Researcher: A tyrosine on a strand is the only aromatic residue at this site on the target, a host attachment protein from Gammaproteobacteria.

The target sequence is: MEKTWIVVADSTHARIFYACNRVQPLTPVTELSFPEARLRTQDIYSDRPGRVFESADESRSAMEPPDVRDQQQHAFAREICEKLDAGRNQQKFAALMLVAPPAFLGAMRHSMNSQLGKMVEKNVQKNLVMEEESRIREYLFN

The starting minibinder, our first baseline, is: SQEELERKLFRRIYNFFRRYRPRARRKGLSREEMLRQVYDSFYNVFSGDVSREAFERVFREAEREFFSQ

Backbone model:
């Protein structure tokens, strides 16, 4: 098989592996994380009494501020794609496989330039970030 | 540091041998074929982080340690 990078990610973690055959275990390349995204939404909302109304009474649900989590998700997808593009420029791989939940997979695909996008040979719409390497291989090569 | 990176590389190669050796044997790969595959994979991953000379030294040390048992 061609030299392949495998990206296993969700909105807060990414694990990148290398494979050049279907026999050997996946070789870890790097891990990325965006841990700060998990905390800031709670802090922002706790400081906002008297929220915007959707109906005429006091029991209206509060309007949330701009979706900070969505912006952070796209920023993380860009960071991952920058790492992939650096690897492509160094000729570290000729093919990509992407494994992520549907929304984040879409964010990564949106952040890719056309050269990276053409290298994607497989998309798996699952969150496997916490899975062991052997389980990830089963989803990819079985 | 460079020293920490080399220790990390050693551990990853050694642990990879431990996981791969039984599978390689079942698939009929010789020790030499397995070593070539692992060398190439880890060099691909680490060539931007360590010199060729440092990689070679660490890889051969891990090989010696694993196969001396």
């Amino acid at each position: 098989m061609e030299k392949t990078w495998i990206v296993v990610a969700d909105s807060t973690h990414a694990r990148i592996f290398y494979a050049c055959n279907r026999v050997q275990p996946l070789t870890p390349v790097t891990e990325l994380s965006f841990p700060e995204a998990r905390l800031r939404t709670q802090d922002i909302y706790s400081d906002r009494p008297g929220r915007v109304f959707e109906s005429a009474d006091e029991s209206r649900s509060a309007m949330e501020p701009p979706d900070v989590r969505d912006q952070q998700q796209h920023a993380f997808a860009r960071e991952i794609c920058e790492k992939l593009d650096a690897g492509r420029n160094q000729q570290k791989f000729a093919a990509l496989m992407l494994v992520a939940p549907p929304a984040f997979l879409g964010a990564m695909r949106h952040s890719m330039n056309s050269q990276l996008g053409k290298m994607v040979e497989k998309n798996v719409q699952k969150n496997l970030v916490m899975e062991e390497e052997s389980r990830i291989r089963e989803y990819l090569f079985n | 540091s460079q020293e920490e990176l080399e220790r990390k590389l050693f551990r990853r190669i050694y642990n990879f041998f431990r996981r791969y050796r039984p599978r390689a044997r079942r698939k009929g790969l010789s020790r030499e074929e397995m070593l070539r595959q692992v060398y190439d994979s880890f060099y691909n991953v680490f060539s931007g982080d360590v010199s060729r000379e440092a990689f070679e030294r660490v890889f051969r040390e891990a090989e010696r340690e694993f196969f001396s048992q």

Modeller: That tyrosine is the target's Tyr18. The binder's second helix lies against it and the target's Thr27, while the first helix covers the target loop from Val23 to Pro25. All structures and binding effects here come from computation, not measurement.

Researcher: In the first helix, Phe16 rests on target Gln24 and Pro25, and Tyr20 on both plus Val23. With Phe16 to Asn and Tyr20 to Glu, does the binder hold on more tightly?

Modeller: Seemingly not; its predicted grip loosens greatly, and no reliable pose emerges. Removing both rings probably leaves the loop poorly covered.

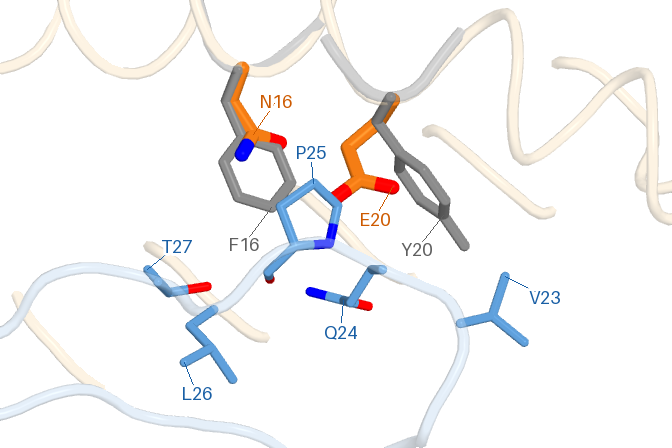
Phe16 to Asn and Tyr20 to Glu are overlaid on the baseline pose, with old side chains gray, new ones orange and target Val23 through Thr27 blue. The close-ups each come from a single predicted structure, whose polar contacts are dashed; the discussion ignores those that don't recur across predictions.

Researcher: In the second helix, Ser41 touches target Tyr18 and hydrogen-bonds to Gln24, Phe42 meets target Thr27, and Asn44 touches target Tyr18 and hydrogen-bonds to Lys92. Is binding less or more avid with Ser41 to Pro, Phe42 to Leu and Asn44 to Val?

Modeller: Far less avid, by prediction, with no dependable placement. Proline may distort the helix, though its effect is not isolated.

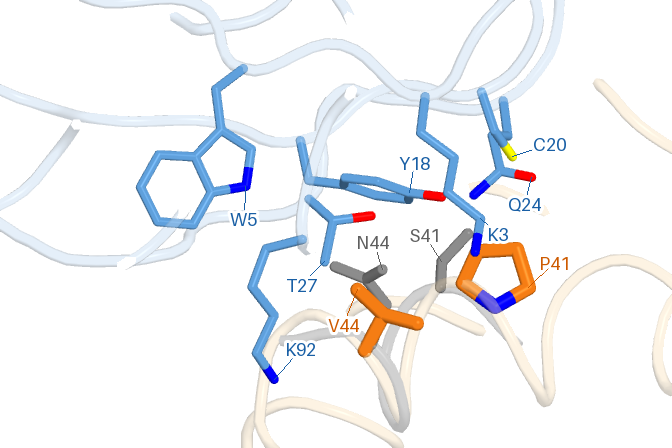
Ser41 to Pro and Asn44 to Val are overlaid on the baseline pose near target Tyr18, Gln24 and Lys92.

Researcher: Arg19 touches target Pro25 and forms a salt bridge with Glu133. Arg23 lies against target Val23 and bonds to its backbone, near the target's like-charged Arg137. Gln37 grazes target Asn21 and Gln24. What do Arg19 to Tyr, Arg23 to Phe and Gln37 to Thr do to the interaction?

Modeller: They loosen the modelled interaction sharply and leave the pose uncertain. Losing the arginines' polar contacts may contribute.

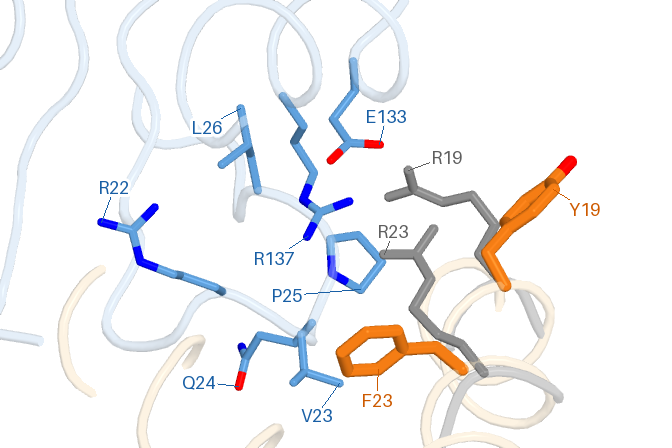
Arg19 to Tyr and Arg23 to Phe are overlaid on the baseline pose near target Val23, Pro25 and Glu133.

Researcher: Where does Phe16 to Gln alone land, replacing the ring on target Gln24 and Pro25?

Modeller: Far below the baseline in predicted binding, without a trustworthy pose. In these surroundings, glutamine apparently cannot make up for the ring's packing.

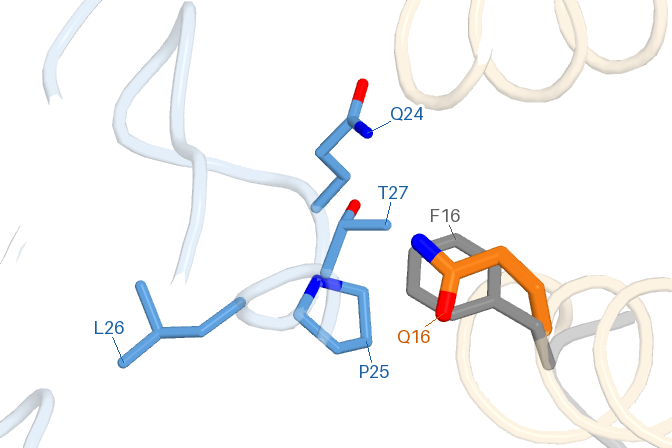
Phe16 to Gln is overlaid on the baseline pose beside target Gln24 through Thr27.

Researcher: Asn44 meets target Tyr18 and Lys92, and Val45 sits against target Tyr18, Thr27 and Val29. Do Asn44 to Leu and Val45 to Trp give a tighter hold?

Modeller: Seemingly not; the computed hold is much weaker and the placement unclear. Tryptophan may be too bulky for the valine's space, and leucine has no amide to offer.

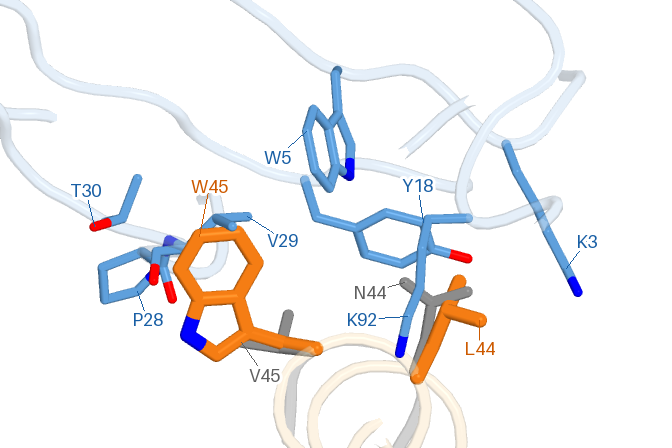
Asn44 to Leu and Val45 to Trp are overlaid on the baseline pose near target Tyr18, Val29 and Lys92.

Researcher: Phe16 covers target Gln24 and Pro25, Arg23 meets target Val23, and Phe42 meets target Thr27. Does a variant with Phe16 to Gln, Arg23 to Tyr and Phe42 to Val bind less or more avidly?

Modeller: Far more avidly, the prediction says, and it becomes the baseline. Gln16 hydrogen-bonds to the target's Thr27 and Leu26 backbone, Tyr23 spans target Val23, Gln24 and Pro25, and Val42 hardly reaches target Thr27. The binder's Arg19 loses its salt bridge. Since Gln16 fares badly alone, it depends on its companions; perhaps the tyrosine takes over covering the loop.

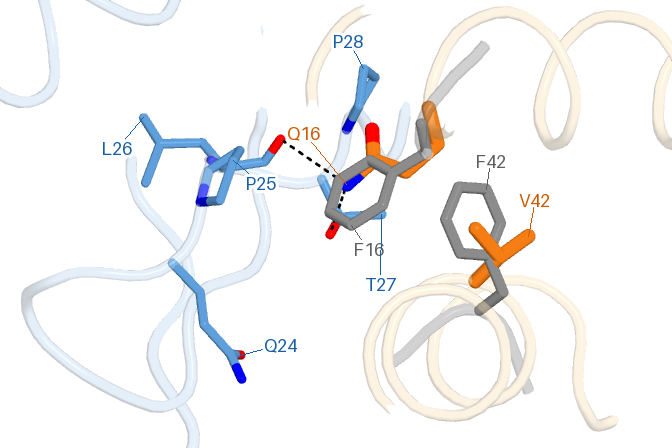
Phe16 to Gln and Phe42 to Val appear beside target Gln24 through Pro28.

Researcher: Ser41 now hydrogen-bonds to target Thr27, Val42 grazes it, and Val45 touches target Thr27 and Val29. Say what Ser41 to Thr, Val42 to Leu and Val45 to Ile do.

Modeller: They greatly loosen the predicted interaction. Thr41 and Ile45 reach target Tyr18, but Gln16 loses its bond to target Leu26. Added bulk on the second helix may shift the first.

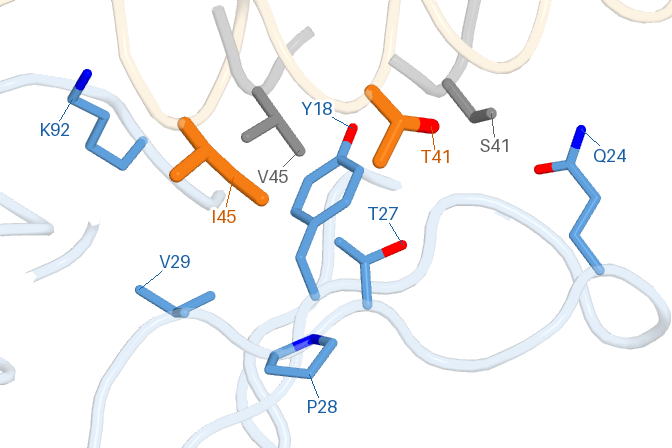
Ser41 to Thr and Val45 to Ile appear with target Tyr18, Thr27 and Val29.

Researcher: Arg19 now lies against target Pro25, Pro28 and Glu133. Where does Arg19 to Glu land relative to the baseline?

Modeller: Above it in predicted binding, so the change is kept. Glu19 sits near target Glu133, where like charges should repel, so its own contacts do not explain the gain. A small resettling might: Tyr20 gains a hydrogen bond to target Gln24, and Ser41 meets target Tyr18.

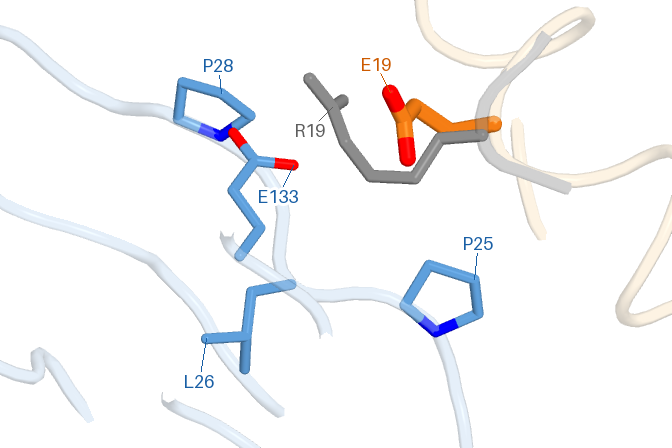
Arg19 to Glu appears with target Pro25, Pro28 and Glu133.

Researcher: Tyr23 spans target Val23 through Pro25, and Gln37 hydrogen-bonds to target Gln24. Do Tyr23 to Met and Gln37 to Ala tighten the grip?

Modeller: Seemingly not; the modelled grip loosens. Met23 touches only target Val23, and Ala37 bonds to target Gln24 through its own backbone. Reduced coverage of the loop is a likely cost.

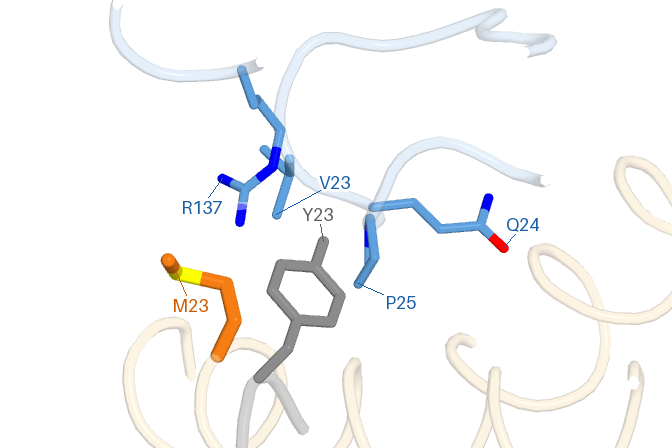
Tyr23 to Met appears beside target Val23, Gln24 and Pro25.

Researcher: Arg12 rests on target Pro28, Val42 skims target Thr27, and Asn44 contacts target Tyr18 and Lys92. Is binding less or more avid with Arg12 to Ser, Val42 to Ile and Asn44 to Phe?

Modeller: Much less avid, as computed. Ser12 has no lasting contact, and Ile42 still only skims. Phe44 touches target Lys3, Tyr18 and Lys92, but the hydrogen bonds from Gln16 to target Leu26 and Tyr20 to target Gln24 disappear. The ring may alter how the binder sits.

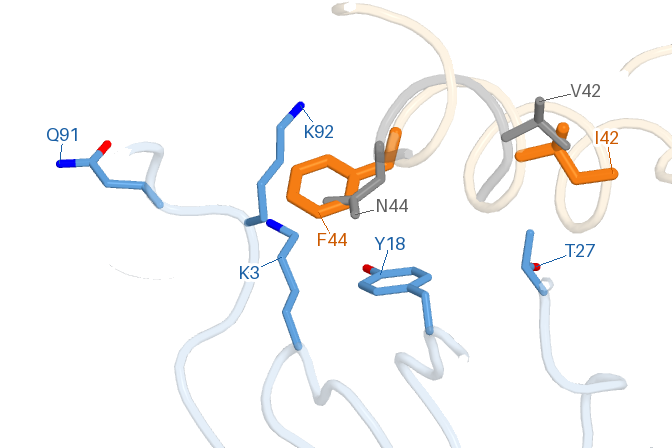
Val42 to Ile and Asn44 to Phe appear with target Lys3, Tyr18, Thr27 and Lys92.

Researcher: With Tyr23 across the target loop and Asn44 against target Tyr18 and Lys92, what do Tyr23 to Gln and Asn44 to Leu do?

Modeller: They are expected to loosen the interaction severely. Gln23 reaches only target Val23. Leu44 adds target Lys3, yet the same two hydrogen bonds vanish. Either change could be responsible.

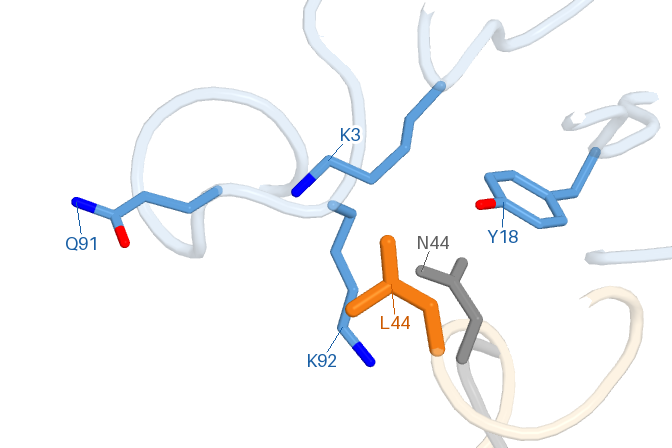
Asn44 to Leu appears with target Lys3, Tyr18 and Lys92.

Researcher: Phe46, on the second helix, only brushes target Lys92. Where does Phe46 to Trp land?

Modeller: On par in predicted binding, so the baseline stays. Trp46 makes no consistent target contact, which suggests this position lies outside the working interface.

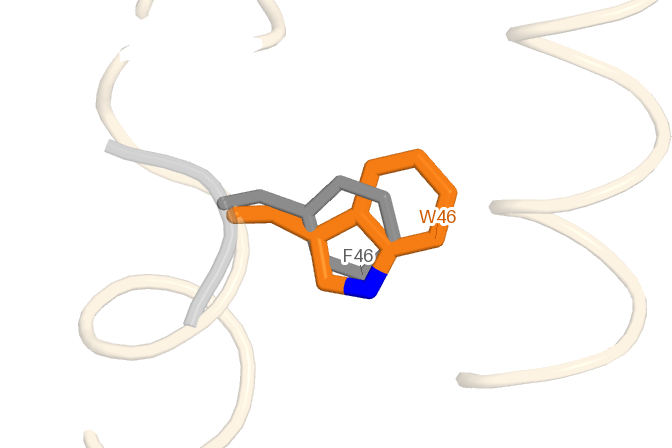
Phe46 to Trp appears with no target residue near enough to draw.

Researcher: Arg12 touches target Pro28, and Val42 scarcely meets target Thr27. Does the variant with Arg12 to Ser and Val42 to Phe hold on more tightly?

Modeller: Seemingly yes; predicted binding improves, and both changes enter the baseline. Ser12 makes no stable contact, while the restored Phe42 lies on target Thr27 and Pro28. The ring plausibly fills space that valine leaves empty, although the two changes are not separated.

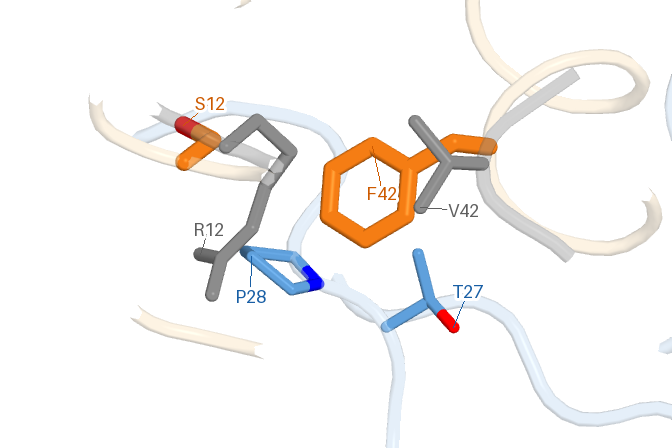
Arg12 to Ser and Val42 to Phe appear beside target Thr27 and Pro28.

Researcher: Ser41 rests on target Tyr18 and Thr27, Phe42 on target Thr27 and Pro28, and Phe46 grazes target Pro28 and Lys92. Is binding less or more avid with Ser41 to Gly, Phe42 to Gln and Phe46 to Trp?

Modeller: Far less avid in the model. All three new residues make only glancing contact. Lost packing at positions 41 and 42 probably matters, and glycine may also destabilize the helix.

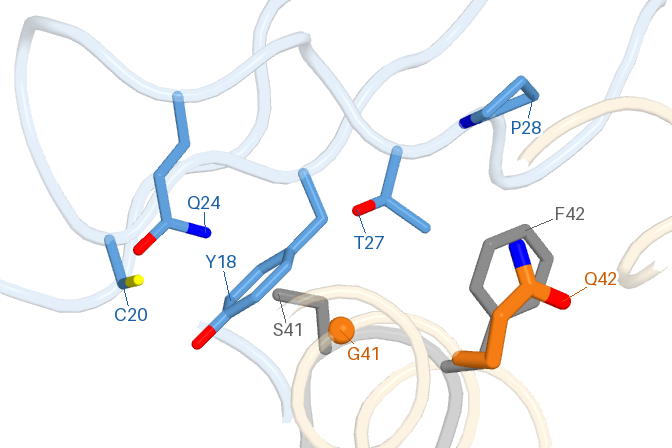
Ser41 to Gly and Phe42 to Gln appear with target Tyr18, Thr27 and Pro28.

Researcher: Gln37 leans on target Gln24. Say what Gln37 to Leu does to the interaction.

Modeller: It loosens the predicted interaction. Leu37 touches the same residue, so the contacts give no explanation. A polar side chain may simply suit the neighbouring amide better.

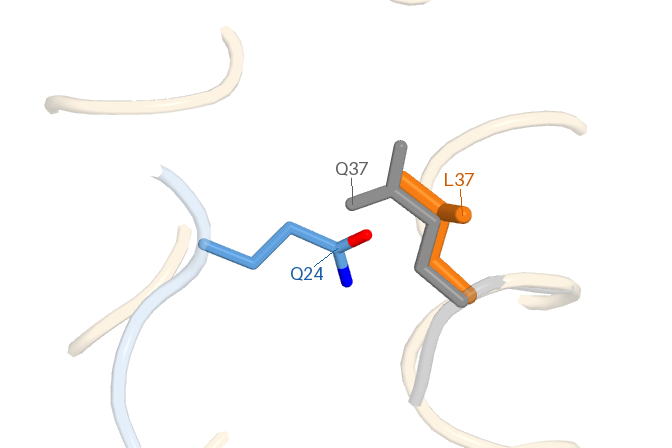
Gln37 to Leu appears beside target Gln24.

Researcher: Tyr23 covers the target loop, Asn44 meets target Tyr18 and Lys92, and Gly48, in a binder loop, brushes that lysine. Where do Tyr23 to Phe, Asn44 to Trp and Gly48 to Trp land together?

Modeller: Far below the baseline in computed binding. Phe23 retains only target Val23. Both tryptophans press on target Lys92, which loses its hydrogen bond to the binder's Ser47. Crowding there and the missing tyrosine hydroxyl are both plausible causes.

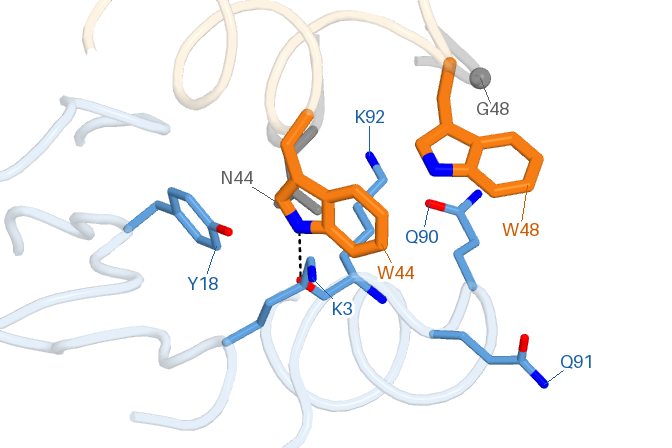
Asn44 to Trp and Gly48 to Trp appear with target Lys3, Tyr18 and Lys92.

Researcher: Phe42 lies on target Thr27 and Pro28, and Asn44 against target Tyr18 and Lys92. Do Phe42 to Ile and Asn44 to Ile give a tighter grip?

Modeller: Seemingly not; the predicted grip is far looser. Ile42 hardly reaches target Thr27. Ile44 adds target Lys3, but Gln16 trades target Leu26 for other partners and Tyr20 loses its bond to target Gln24. The binder seems to shift along the loop.

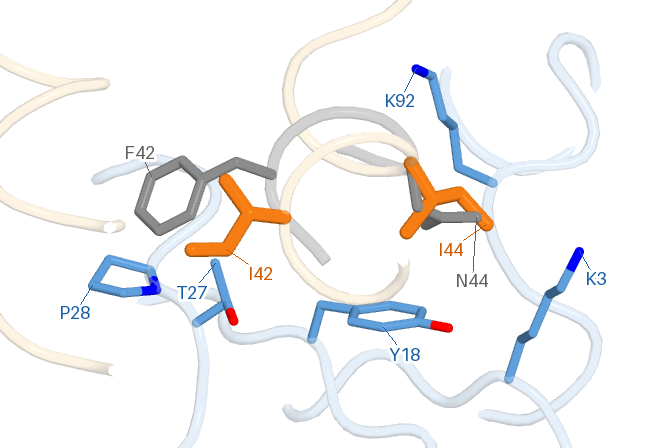
Phe42 to Ile and Asn44 to Ile appear with target Lys3, Tyr18, Thr27 and Pro28.

Researcher: Which design ranks highest overall?

Modeller: The one carrying Arg12 to Ser, Phe16 to Gln, Arg19 to Glu and Arg23 to Tyr, with Phe42 as at the start. Its predicted binding is far better than the starting design's, and its interface is modelled with confidence.

Its sequence is: SQEELERKLFRSIYNQFREYRPYARRKGLSREEMLRQVYDSFYNVFSGDVSREAFERVFREAEREFFSQ

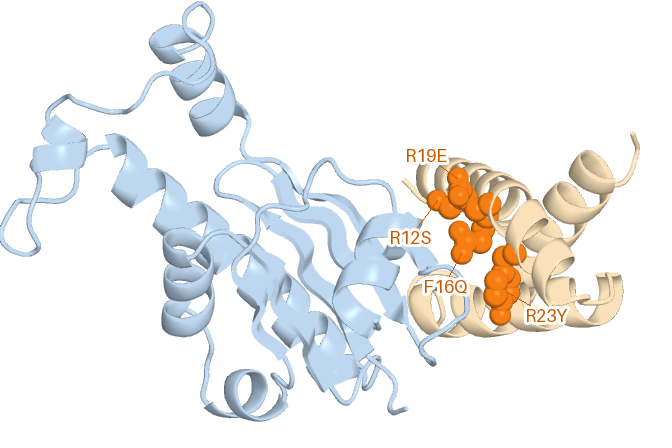
The whole final complex shows the target in pale blue and the binder in pale orange, with side chains that differ from the start as orange spheres.

Researcher: What does this target want from a binder?

Modeller: On the first helix, the predictions favor tyrosines at 20 and 23, which together cover the target's Val23 through Pro25 and hydrogen-bond to its Gln24. They favor Gln16 reaching the target's Leu26 backbone, but only in designs that also carry Tyr23. Glutamate is preferred to arginine at 19, for unclear reasons.

On the second helix, they favor polar Gln37 beside target Gln24, aromatic Phe42 on target Thr27 and Pro28, and compact Ser41, Asn44 and Val45 around target Tyr18, with the Asn44 backbone and nearby Ser47 bonding to target Lys92.

They disfavor proline or glycine at 41, extra bulk at 41 and 45, and hydrophobic replacements at 44, although all of that evidence comes from combined changes. Extra contacts near target Tyr18 do not pay when the first helix loses its hydrogen bond to the target's Leu26 backbone.